Reshaping an antibody Fv against a pyruvate ferredoxin oxidoreductase subunit

The surface that this antibody covered was a patch of helices and loops on the delta subunit of a bacterial pyruvate ferredoxin oxidoreductase, with aromatic and aliphatic side chains lying among polar and charged ones. All structures and binding effects described here came from computation rather than measurement.

Target sequence: MYYVAKVDQEKCATYNCRQCTLFCPEANTLMFDEDKNAAYVVEDRCKGCALCVYVCSDLLKRDCITMEMVT

Starting Fv: VH: QVQLVQSGAEVQKPGASVKVSCKASGYDSDISLTNWVRQATGQGLEWMGWMLTYGGKTGYAQKFQGRVTLTRNTSISTAYMELTSLRSEDTAVYYCATYVLTKDPGDPPQEYWGQGTLVTVSS VL: DIQLTQSPSSLSASVGDSVTITCRASQGIGKNLAWYQQRPGKVPEVLIYAASKLESGVPSRFSGSGSGTDFTLTISSLQPEDVATYYCQKDNAIDQTFGQGTRLEIK

Predicted structure:
Amino acid sequence: MYYVAKVDQEKCATYNCRQCTLFCPEANTLMFDEDKNAAYVVEDRCKGCALCVYVCSDLLKRDCITMEMVT
Amino acid sequence: QVQLVQSGAEVQKPGASVKVSCKASGYDSDISLTNWVRQATGQGLEWMGWMLTYGGKTGYAQKFQGRVTLTRNTSISTAYMELTSLRSEDTAVYYCATYVLTKDPGDPPQEYWGQGTLVTVSS
Amino acid sequence: DIQLTQSPSSLSASVGDSVTITCRASQGIGKNLAWYQQRPGKVPEVLIYAASKLESGVPSRFSGSGSGTDFTLTISSLQPEDVATYYCQKDNAIDQTFGQGTRLEIK
Repeated sequence: MYYVAKVDQEKCATYNCRQCTLFCPEANTLMFDEDKNAAYVVEDRCKGCALCVYVCSDLLKRDCITMEMVT
Repeated sequence: QVQLVQSGAEVQKPGASVKVSCKASGYDSDISLTNWVRQATGQGLEWMGWMLTYGGKTGYAQKFQGRVTLTRNTSISTAYMELTSLRSEDTAVYYCATYVLTKDPGDPPQEYWGQGTLVTVSS
Repeated sequence: DIQLTQSPSSLSASVGDSVTITCRASQGIGKNLAWYQQRPGKVPEVLIYAASKLESGVPSRFSGSGSGTDFTLTISSLQPEDVATYYCQKDNAIDQTFGQGTRLEIK
């Protein structure tokens, strides 16, 4: 089992923000969905580092990204 | 004001190494993503690699893999680019360019560039 | 690695003209593309991010479009201060590859 990031896209869309996508160290993993105006994670590429959670929640206080366990 | 101040110009011989510094000031975030880009006189921009200050993770352009090393000293807000086995083709201006986290909702991406550091490799 | 190819490599146009510069990515990149302007002797500055969004303070005569592999920068009503080299760049932080550049001159 391992952890991946998941974005609450409804909440994320309310901020008009994509800053988290600049800080993900894995190529083409944390991206921006223009139709939903929100970030999303390509789960197969996520290594579970949680930096996006730190940026969104701890630094920006927006709380749009959580880590979910995959079984 | 966010500022990136780079170390001064360098003259090096072929086969030597150079280490360029990029000191950041004027922001209140512990997180930045720093890119290194070079430009030979009259030529285009050439991306070299990135470093994420949080955790120190790096990635390098394939052309520079094995010759470039990106490091940082977080206590003095300074990033470093070291390029080894210098050749005359490495003569260029070297830039650091940093994305800095902003706290204002809806702000566009914030990117800042250093002033550039000329490295001359004379053969 | 993703490669960006710009066209044309250079162009010359008159004040008041409209010009178009294209950028083609070797793989699909969605809208993760920025356009930069580098005036002679200056550091590069971003004009357009996310393929079509104007950076703050950029004149509305600059516009960007495209997604996937084909992108366009358009400069309408050229001004003398638009003399520069223009670069496309993949704007995802982990692969920041630049196109080879397009040199614009005013004749």

Numbering runs sequentially along each chain, not by an antibody scheme, and binder residues are labelled VH or VL. Each step mutated the best design so far, the incumbent, and was judged against it.

The first step was VH Ile31Ser/Leu52Tyr/Leu101Phe/Thr102Asp. VH Ile31, Leu52 and Leu101 had surrounded target Phe23, with Leu101 also reaching target Gln19, Val55, Leu59 and Leu60, while VH Thr102 hydrogen-bonded to that glutamine. Predicted binding went down sharply, and the starting design stayed. The variant could not be placed reliably on the target. Disturbing so much hydrophobic packing at once was a plausible cause, though no single mutation could be blamed.

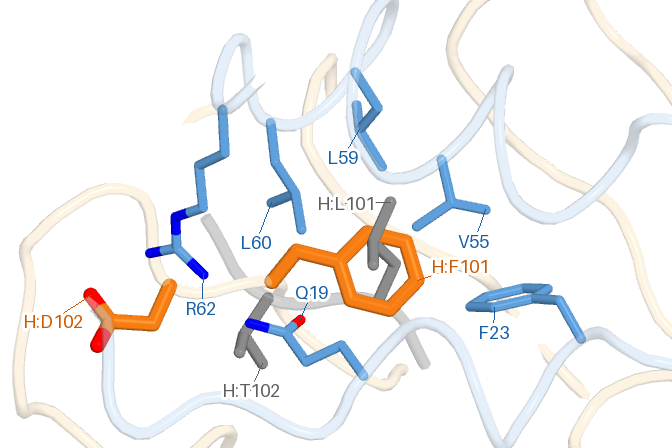
VH Leu101Phe/Thr102Asp near target Gln19, Phe23, Val55, Leu59 and Leu60, with old side chains in gray, new ones in orange and target residues in blue. The close-ups each come from a single predicted structure, whose polar contacts are dashed; the text counts only contacts that most of the models share.

Step two was VH Tyr99Arg/Asp104Thr, in CDR-H3. The tyrosine had rested on target Leu22, and the aspartate had grazed target Arg62. With these mutations, the modelled complex was far less stable, and they were dropped. No trustworthy binding geometry emerged. A charged arginine may have been a poor substitute for an aromatic ring against leucine.

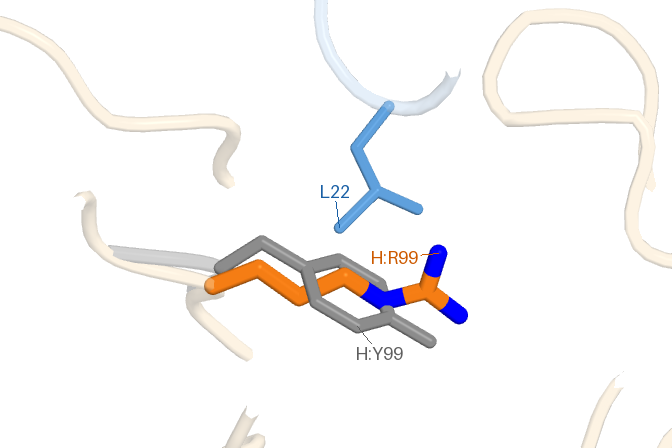
VH Tyr99Arg beside target Leu22, with the variant laid onto the incumbent's pose.

Step three introduced VH Thr102Arg/Pro109Leu, where the threonine had hydrogen-bonded to target Gln19 and the proline had touched target Leu22. The variant roughly matched the incumbent in predicted affinity and was not adopted. VH Arg102 kept the backbone hydrogen bond, which needs no particular side chain, and VH Leu109 met both target residues. VH Lys103 gained a backbone bond to target Arg62, but lost packing on target Leu51 and Tyr54 may have offset the gains.

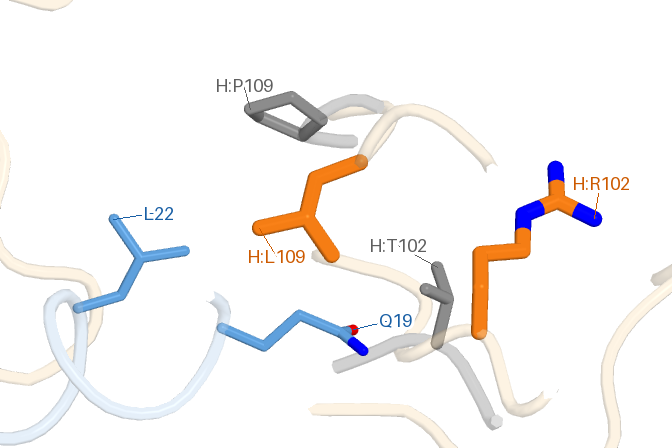
VH Thr102Arg/Pro109Leu with target Gln19 and Leu22.

Step four made VH Tyr54Gln/Lys57Arg in CDR-H2. The tyrosine had contacted target Leu51, while the lysine lay against target Pro25 and formed a salt bridge with target Glu26. The computed affinity about equalled that of the incumbent, which stayed. In a shifted pose, VH Gln54 met target Tyr54 and Leu59, and VH Arg57 took over target Leu51. VH Ile31 and Leu52 left target Phe23, so the variant seemed to trade contacts for others of similar worth.

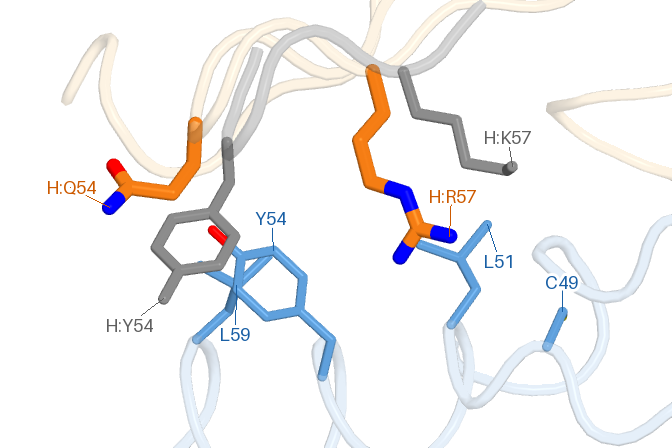
VH Tyr54Gln/Lys57Arg near target Leu51, Tyr54 and Leu59, with the old binder laid onto the new pose.

Step five combined VH Leu52Arg/Tyr54Leu/Gly106Pro with VL Lys31Glu. VH Leu52 had covered target Phe23, Pro25 and Leu51, the last shared with VH Tyr54. The glycine had brushed target Asn16, and the lysine had leaned on target Glu34. As a result of these mutations, predicted affinity decreased greatly, and none was kept. Without a dependable pose, the reasons were conjecture: arginine brought charge to a hydrophobic patch, glutamate may have faced another acid, and proline restricted the loop.

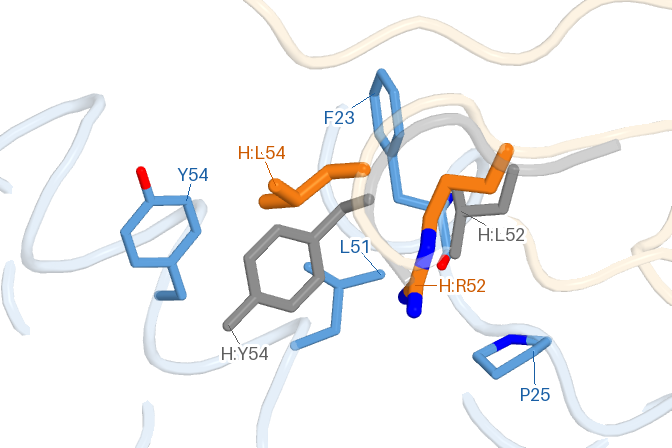
VH Leu52Arg/Tyr54Leu near target Phe23, Pro25, Leu51 and Tyr54, with the variant laid onto the incumbent's pose.

Step six was VH Ile31Phe/Tyr99Gln. The isoleucine had touched target Phe23, Tyr54 and Leu59, and the tyrosine target Leu22. Modelled binding afterward was weaker, so the incumbent remained. The new contacts could not be read with confidence. Phenylalanine may have been too bulky, or glutamine may have covered the target leucine poorly.

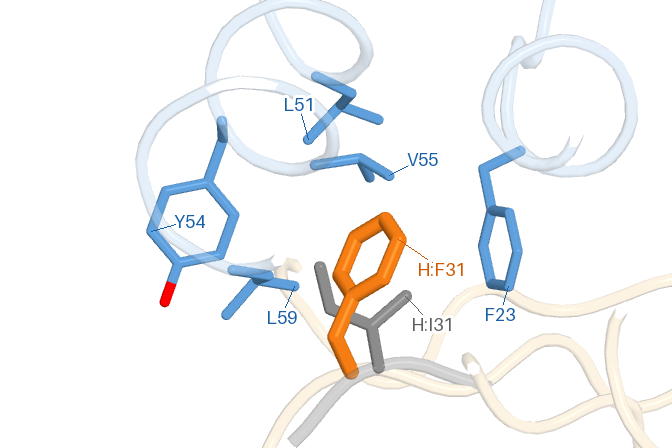
VH Ile31Phe among target Phe23, Leu51, Tyr54, Val55 and Leu59.

Step seven was VH Ile31Leu/Leu52Phe. Both old residues had contacted target Phe23, the isoleucine also meeting target Tyr54 and Leu59, and the leucine target Pro25 and Leu51. Predicted binding went up, and this variant became the incumbent. The pose shifted, leaving VH Leu31 on target Leu59 while VH Phe52 spread across target Phe23, Tyr54, Val55 and Leu59. VH Trp50 picked up target Leu51, and the salt bridge from VH Lys57 to target Glu26 disappeared. A broad nonpolar ring probably suited this hydrophobic cluster, although the mutations were not tested separately.

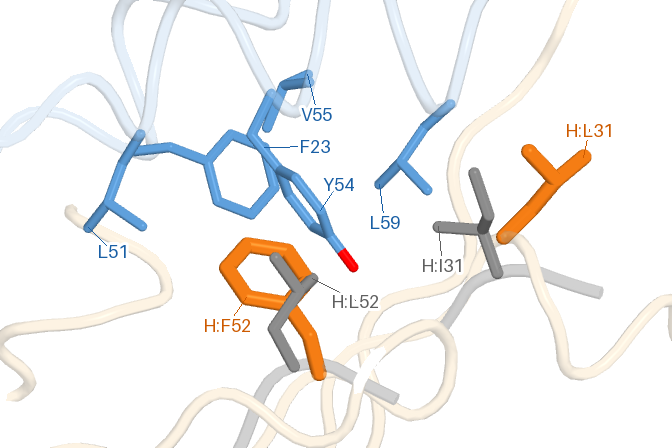
VH Ile31Leu/Leu52Phe near target Phe23, Tyr54, Val55 and Leu59, with the old binder laid onto the new pose.

Step eight made VH Lys103Phe/Gly106His. The lysine's backbone had hydrogen-bonded to target Arg62, and the glycine's to the backbone of target Asn16. Once the binder acquired this pair, the complex was predicted to be much less stable, and the pair was discarded. No clear pose was found. Since both contacts ran through the main chain, the substitutions may have disturbed the loop shape that presented them.

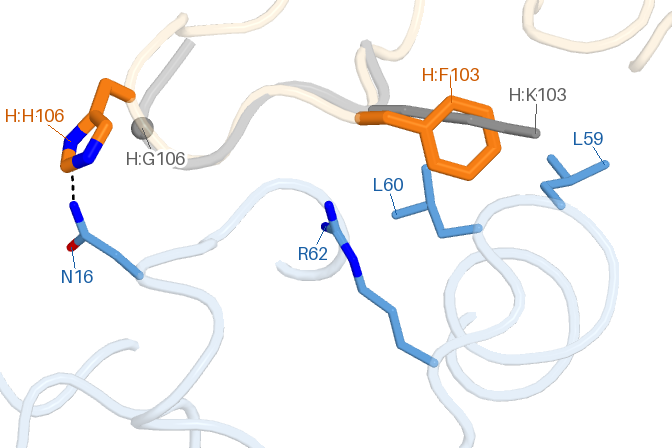
VH Lys103Phe/Gly106His with target Asn16, Leu59, Leu60 and Arg62.

Step nine paired VH Thr102Ser with VL Ile94Val. The threonine's backbone had bonded to target Gln19, and the isoleucine had sat on target Phe23, Cys24 and Pro25. The variant's computed affinity increased relative to the incumbent, and both mutations were carried forward. VH Ser102 preserved the bond, VL Val94 touched target Phe23, Pro25 and now Leu51, and VL Asp95 came against target Pro25. The smaller valine may have let CDR-L3 settle closer, though the serine could also have contributed.

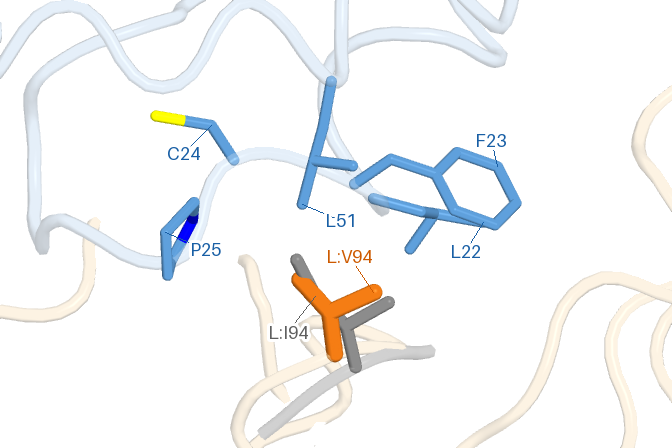
VL Ile94Val beside target Phe23, Cys24, Pro25 and Leu51.

Step ten joined VH Tyr54Asp to VL Asp95Arg. VH Tyr54 had touched target Leu59 and made a backbone hydrogen bond to target Tyr54, while VL Asp95 lay on target Pro25. The predicted affinity exceeded that of the incumbent, which the variant replaced. Those contacts survived, VH Asp54 added a hydrogen bond to target Tyr54, and VL Arg95 added one to the backbone of target Pro25. Either could have explained the gain, since carboxylates pair well with tyrosine hydroxyls, and arginines with backbone carbonyls.

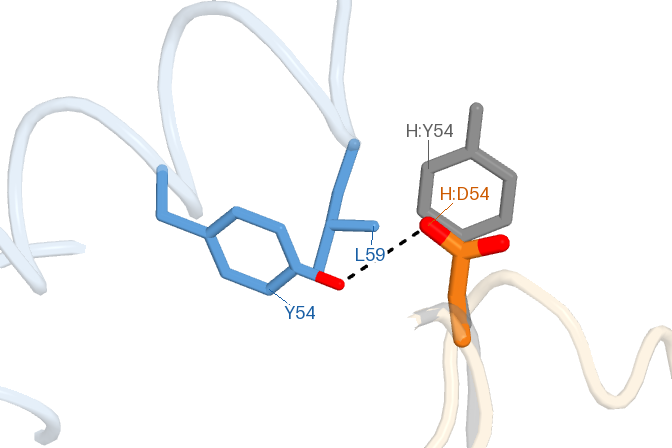
VH Tyr54Asp with target Tyr54 and Leu59.

Step eleven was VH Leu31Val with VL Val94Ile. The leucine had contacted target Leu59, and the valine target Phe23, Cys24, Pro25 and Leu51. Expected affinity decreased as a result, and neither mutation was kept. VH Val31 scarcely reached target Leu59, VL Ile94 lacked the contact with target Leu51, and VH Leu101 came off target Val55. Valine was perhaps too short at VH 31, while the loss at VL 94 mirrored step nine.

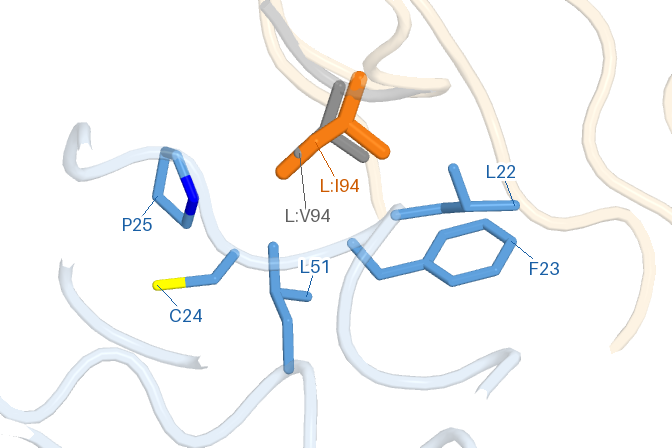
VL Val94Ile beside target Phe23, Cys24, Pro25 and Leu51.

Step twelve was VH Phe52Leu/Asp54Gly. The ring had spanned target Phe23, Tyr54, Val55 and Leu59, and the aspartate had bonded to target Tyr54 and touched Leu59. Modelled binding was far weaker, and the incumbent stood. VH Leu52 retained only target Tyr54, which VH Gly54 hardly met, and VL Val94 lost target Leu51. Giving up hydrophobic coverage and hydrogen bonding together probably accounted for the size of the fall.

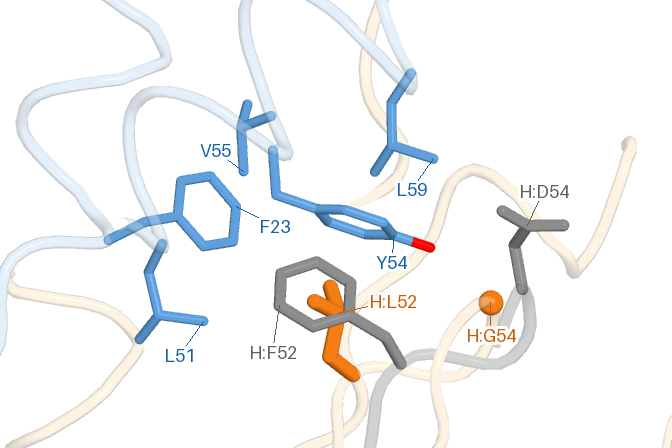
VH Phe52Leu/Asp54Gly among target Phe23, Leu51, Tyr54, Val55 and Leu59.

Step thirteen combined VH Lys57Glu/Pro105Met with VL Gly28Gln/Asp91Tyr. The lysine had rested on target Tyr54, and the glycine's backbone had bonded to target Asn28. The proline had skimmed target Tyr15 and Asn16, and the aspartate target Leu22. Predicted binding went down, and the set was dropped. VH Met105 and VL Tyr91 gained packing on target Tyr15 and Leu22 respectively, and VL Gln28 kept its bond. However, VH Glu57 nearly left target Tyr54, and VH Asp54 lost its backbone bond there, which may have outweighed the additions.

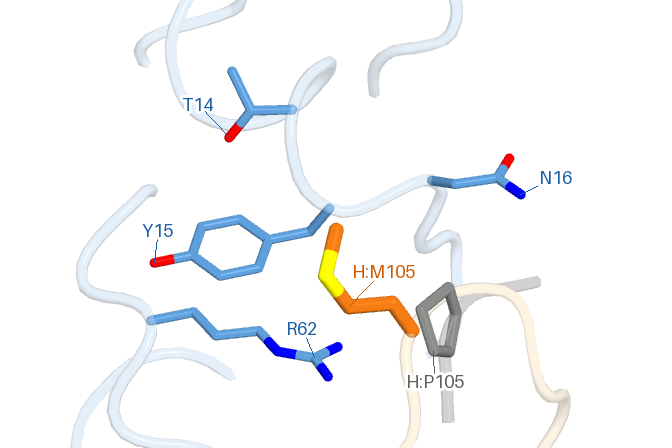
VH Pro105Met near target Thr14, Tyr15, Asn16 and Arg62.

Step fourteen combined VH Leu33Asn/Gly55Lys/Pro108Gly with VL Asn32Gln. The leucine had contacted target Phe23, the glycine and proline had grazed target Tyr54 and Gln19 respectively, and the asparagine had no consistent partner. With these mutations, the modelled complex was more stable, and the variant became the incumbent. VH Lys55 lay along target Tyr54 and formed a salt bridge with target Asp58, while VL Gln32 hydrogen-bonded to the backbone of target Thr21. VH Asn33 and Gly108 kept their predecessors' contacts. The longer reach of lysine and glutamine probably helped. VH Asp54 again lost its backbone bond, suggesting that this loss alone did not explain step thirteen.

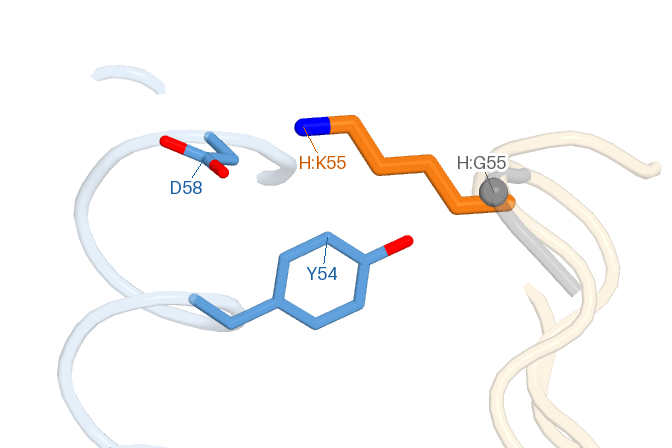
VH Gly55Lys with target Tyr54 and Asp58.

Step fifteen was VH Asn33Ser/Phe52Trp/Leu101Arg with VL Ile29Leu. All the old VH residues had touched target Phe23, with VH Phe52 and Leu101 also sharing target Val55 and Leu59, while the isoleucine had brushed target Asn28. The variant's predicted affinity fell far below that of the incumbent, which stayed. It had no reliable pose. Arginine in the hydrophobic cluster was a likely liability, and tryptophan may have crowded the same area.

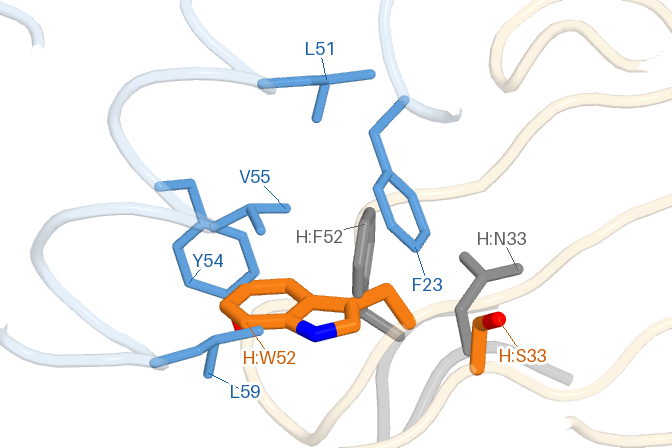
VH Asn33Ser/Phe52Trp near target Phe23, Tyr54, Val55 and Leu59, with the variant laid onto the incumbent's pose.

The best design overall came from step fourteen and carried VH Ile31Leu/Leu33Asn/Leu52Phe/Tyr54Asp/Gly55Lys/Thr102Ser/Pro108Gly and VL Asn32Gln/Ile94Val/Asp95Arg. Its interface was modelled with confidence, and its predicted binding was far better than at the start.

Final Fv: VH: QVQLVQSGAEVQKPGASVKVSCKASGYDSDLSNTNWVRQATGQGLEWMGWMFTDKGKTGYAQKFQGRVTLTRNTSISTAYMELTSLRSEDTAVYYCATYVLSKDPGDGPQEYWGQGTLVTVSS VL: DIQLTQSPSSLSASVGDSVTITCRASQGIGKQLAWYQQRPGKVPEVLIYAASKLESGVPSRFSGSGSGTDFTLTISSLQPEDVATYYCQKDNAVRQTFGQGTRLEIK

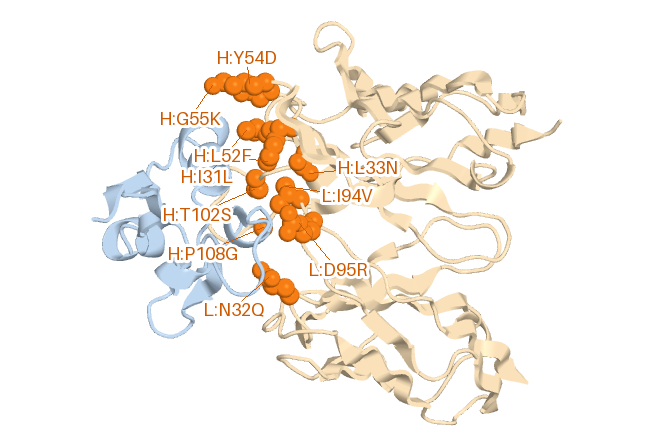
The whole final complex, with the target in pale blue, the binder in pale orange and side chains that differ from the start as orange spheres.

The predictions favored nonpolar coverage of target Phe23, Leu51, Val55 and Leu59, supplied by phenylalanine at VH 52, leucines at VH 31 and 101, tryptophan at VH 50 and valine at VL 94, with VH Tyr99 on target Leu22. Around that core they favored polar partners: aspartate at VH 54 for target Tyr54, lysine at VH 55 for target Asp58, glutamine at VL 32 for the backbone of target Thr21, and arginine at VL 95 beside target Pro25. They also favored a CDR-H3 whose backbone at VH 102, 103 and 106 could bond to target Gln19, Arg62 and Asn16. They disfavored variants with arginine at VH 52, 99 or 101, with aromatics larger than phenylalanine at VH 52, with VH 52 and 54 trimmed together, or with VH Gly106 replaced. Because every step changed several residues, each preference remained an inference from combinations.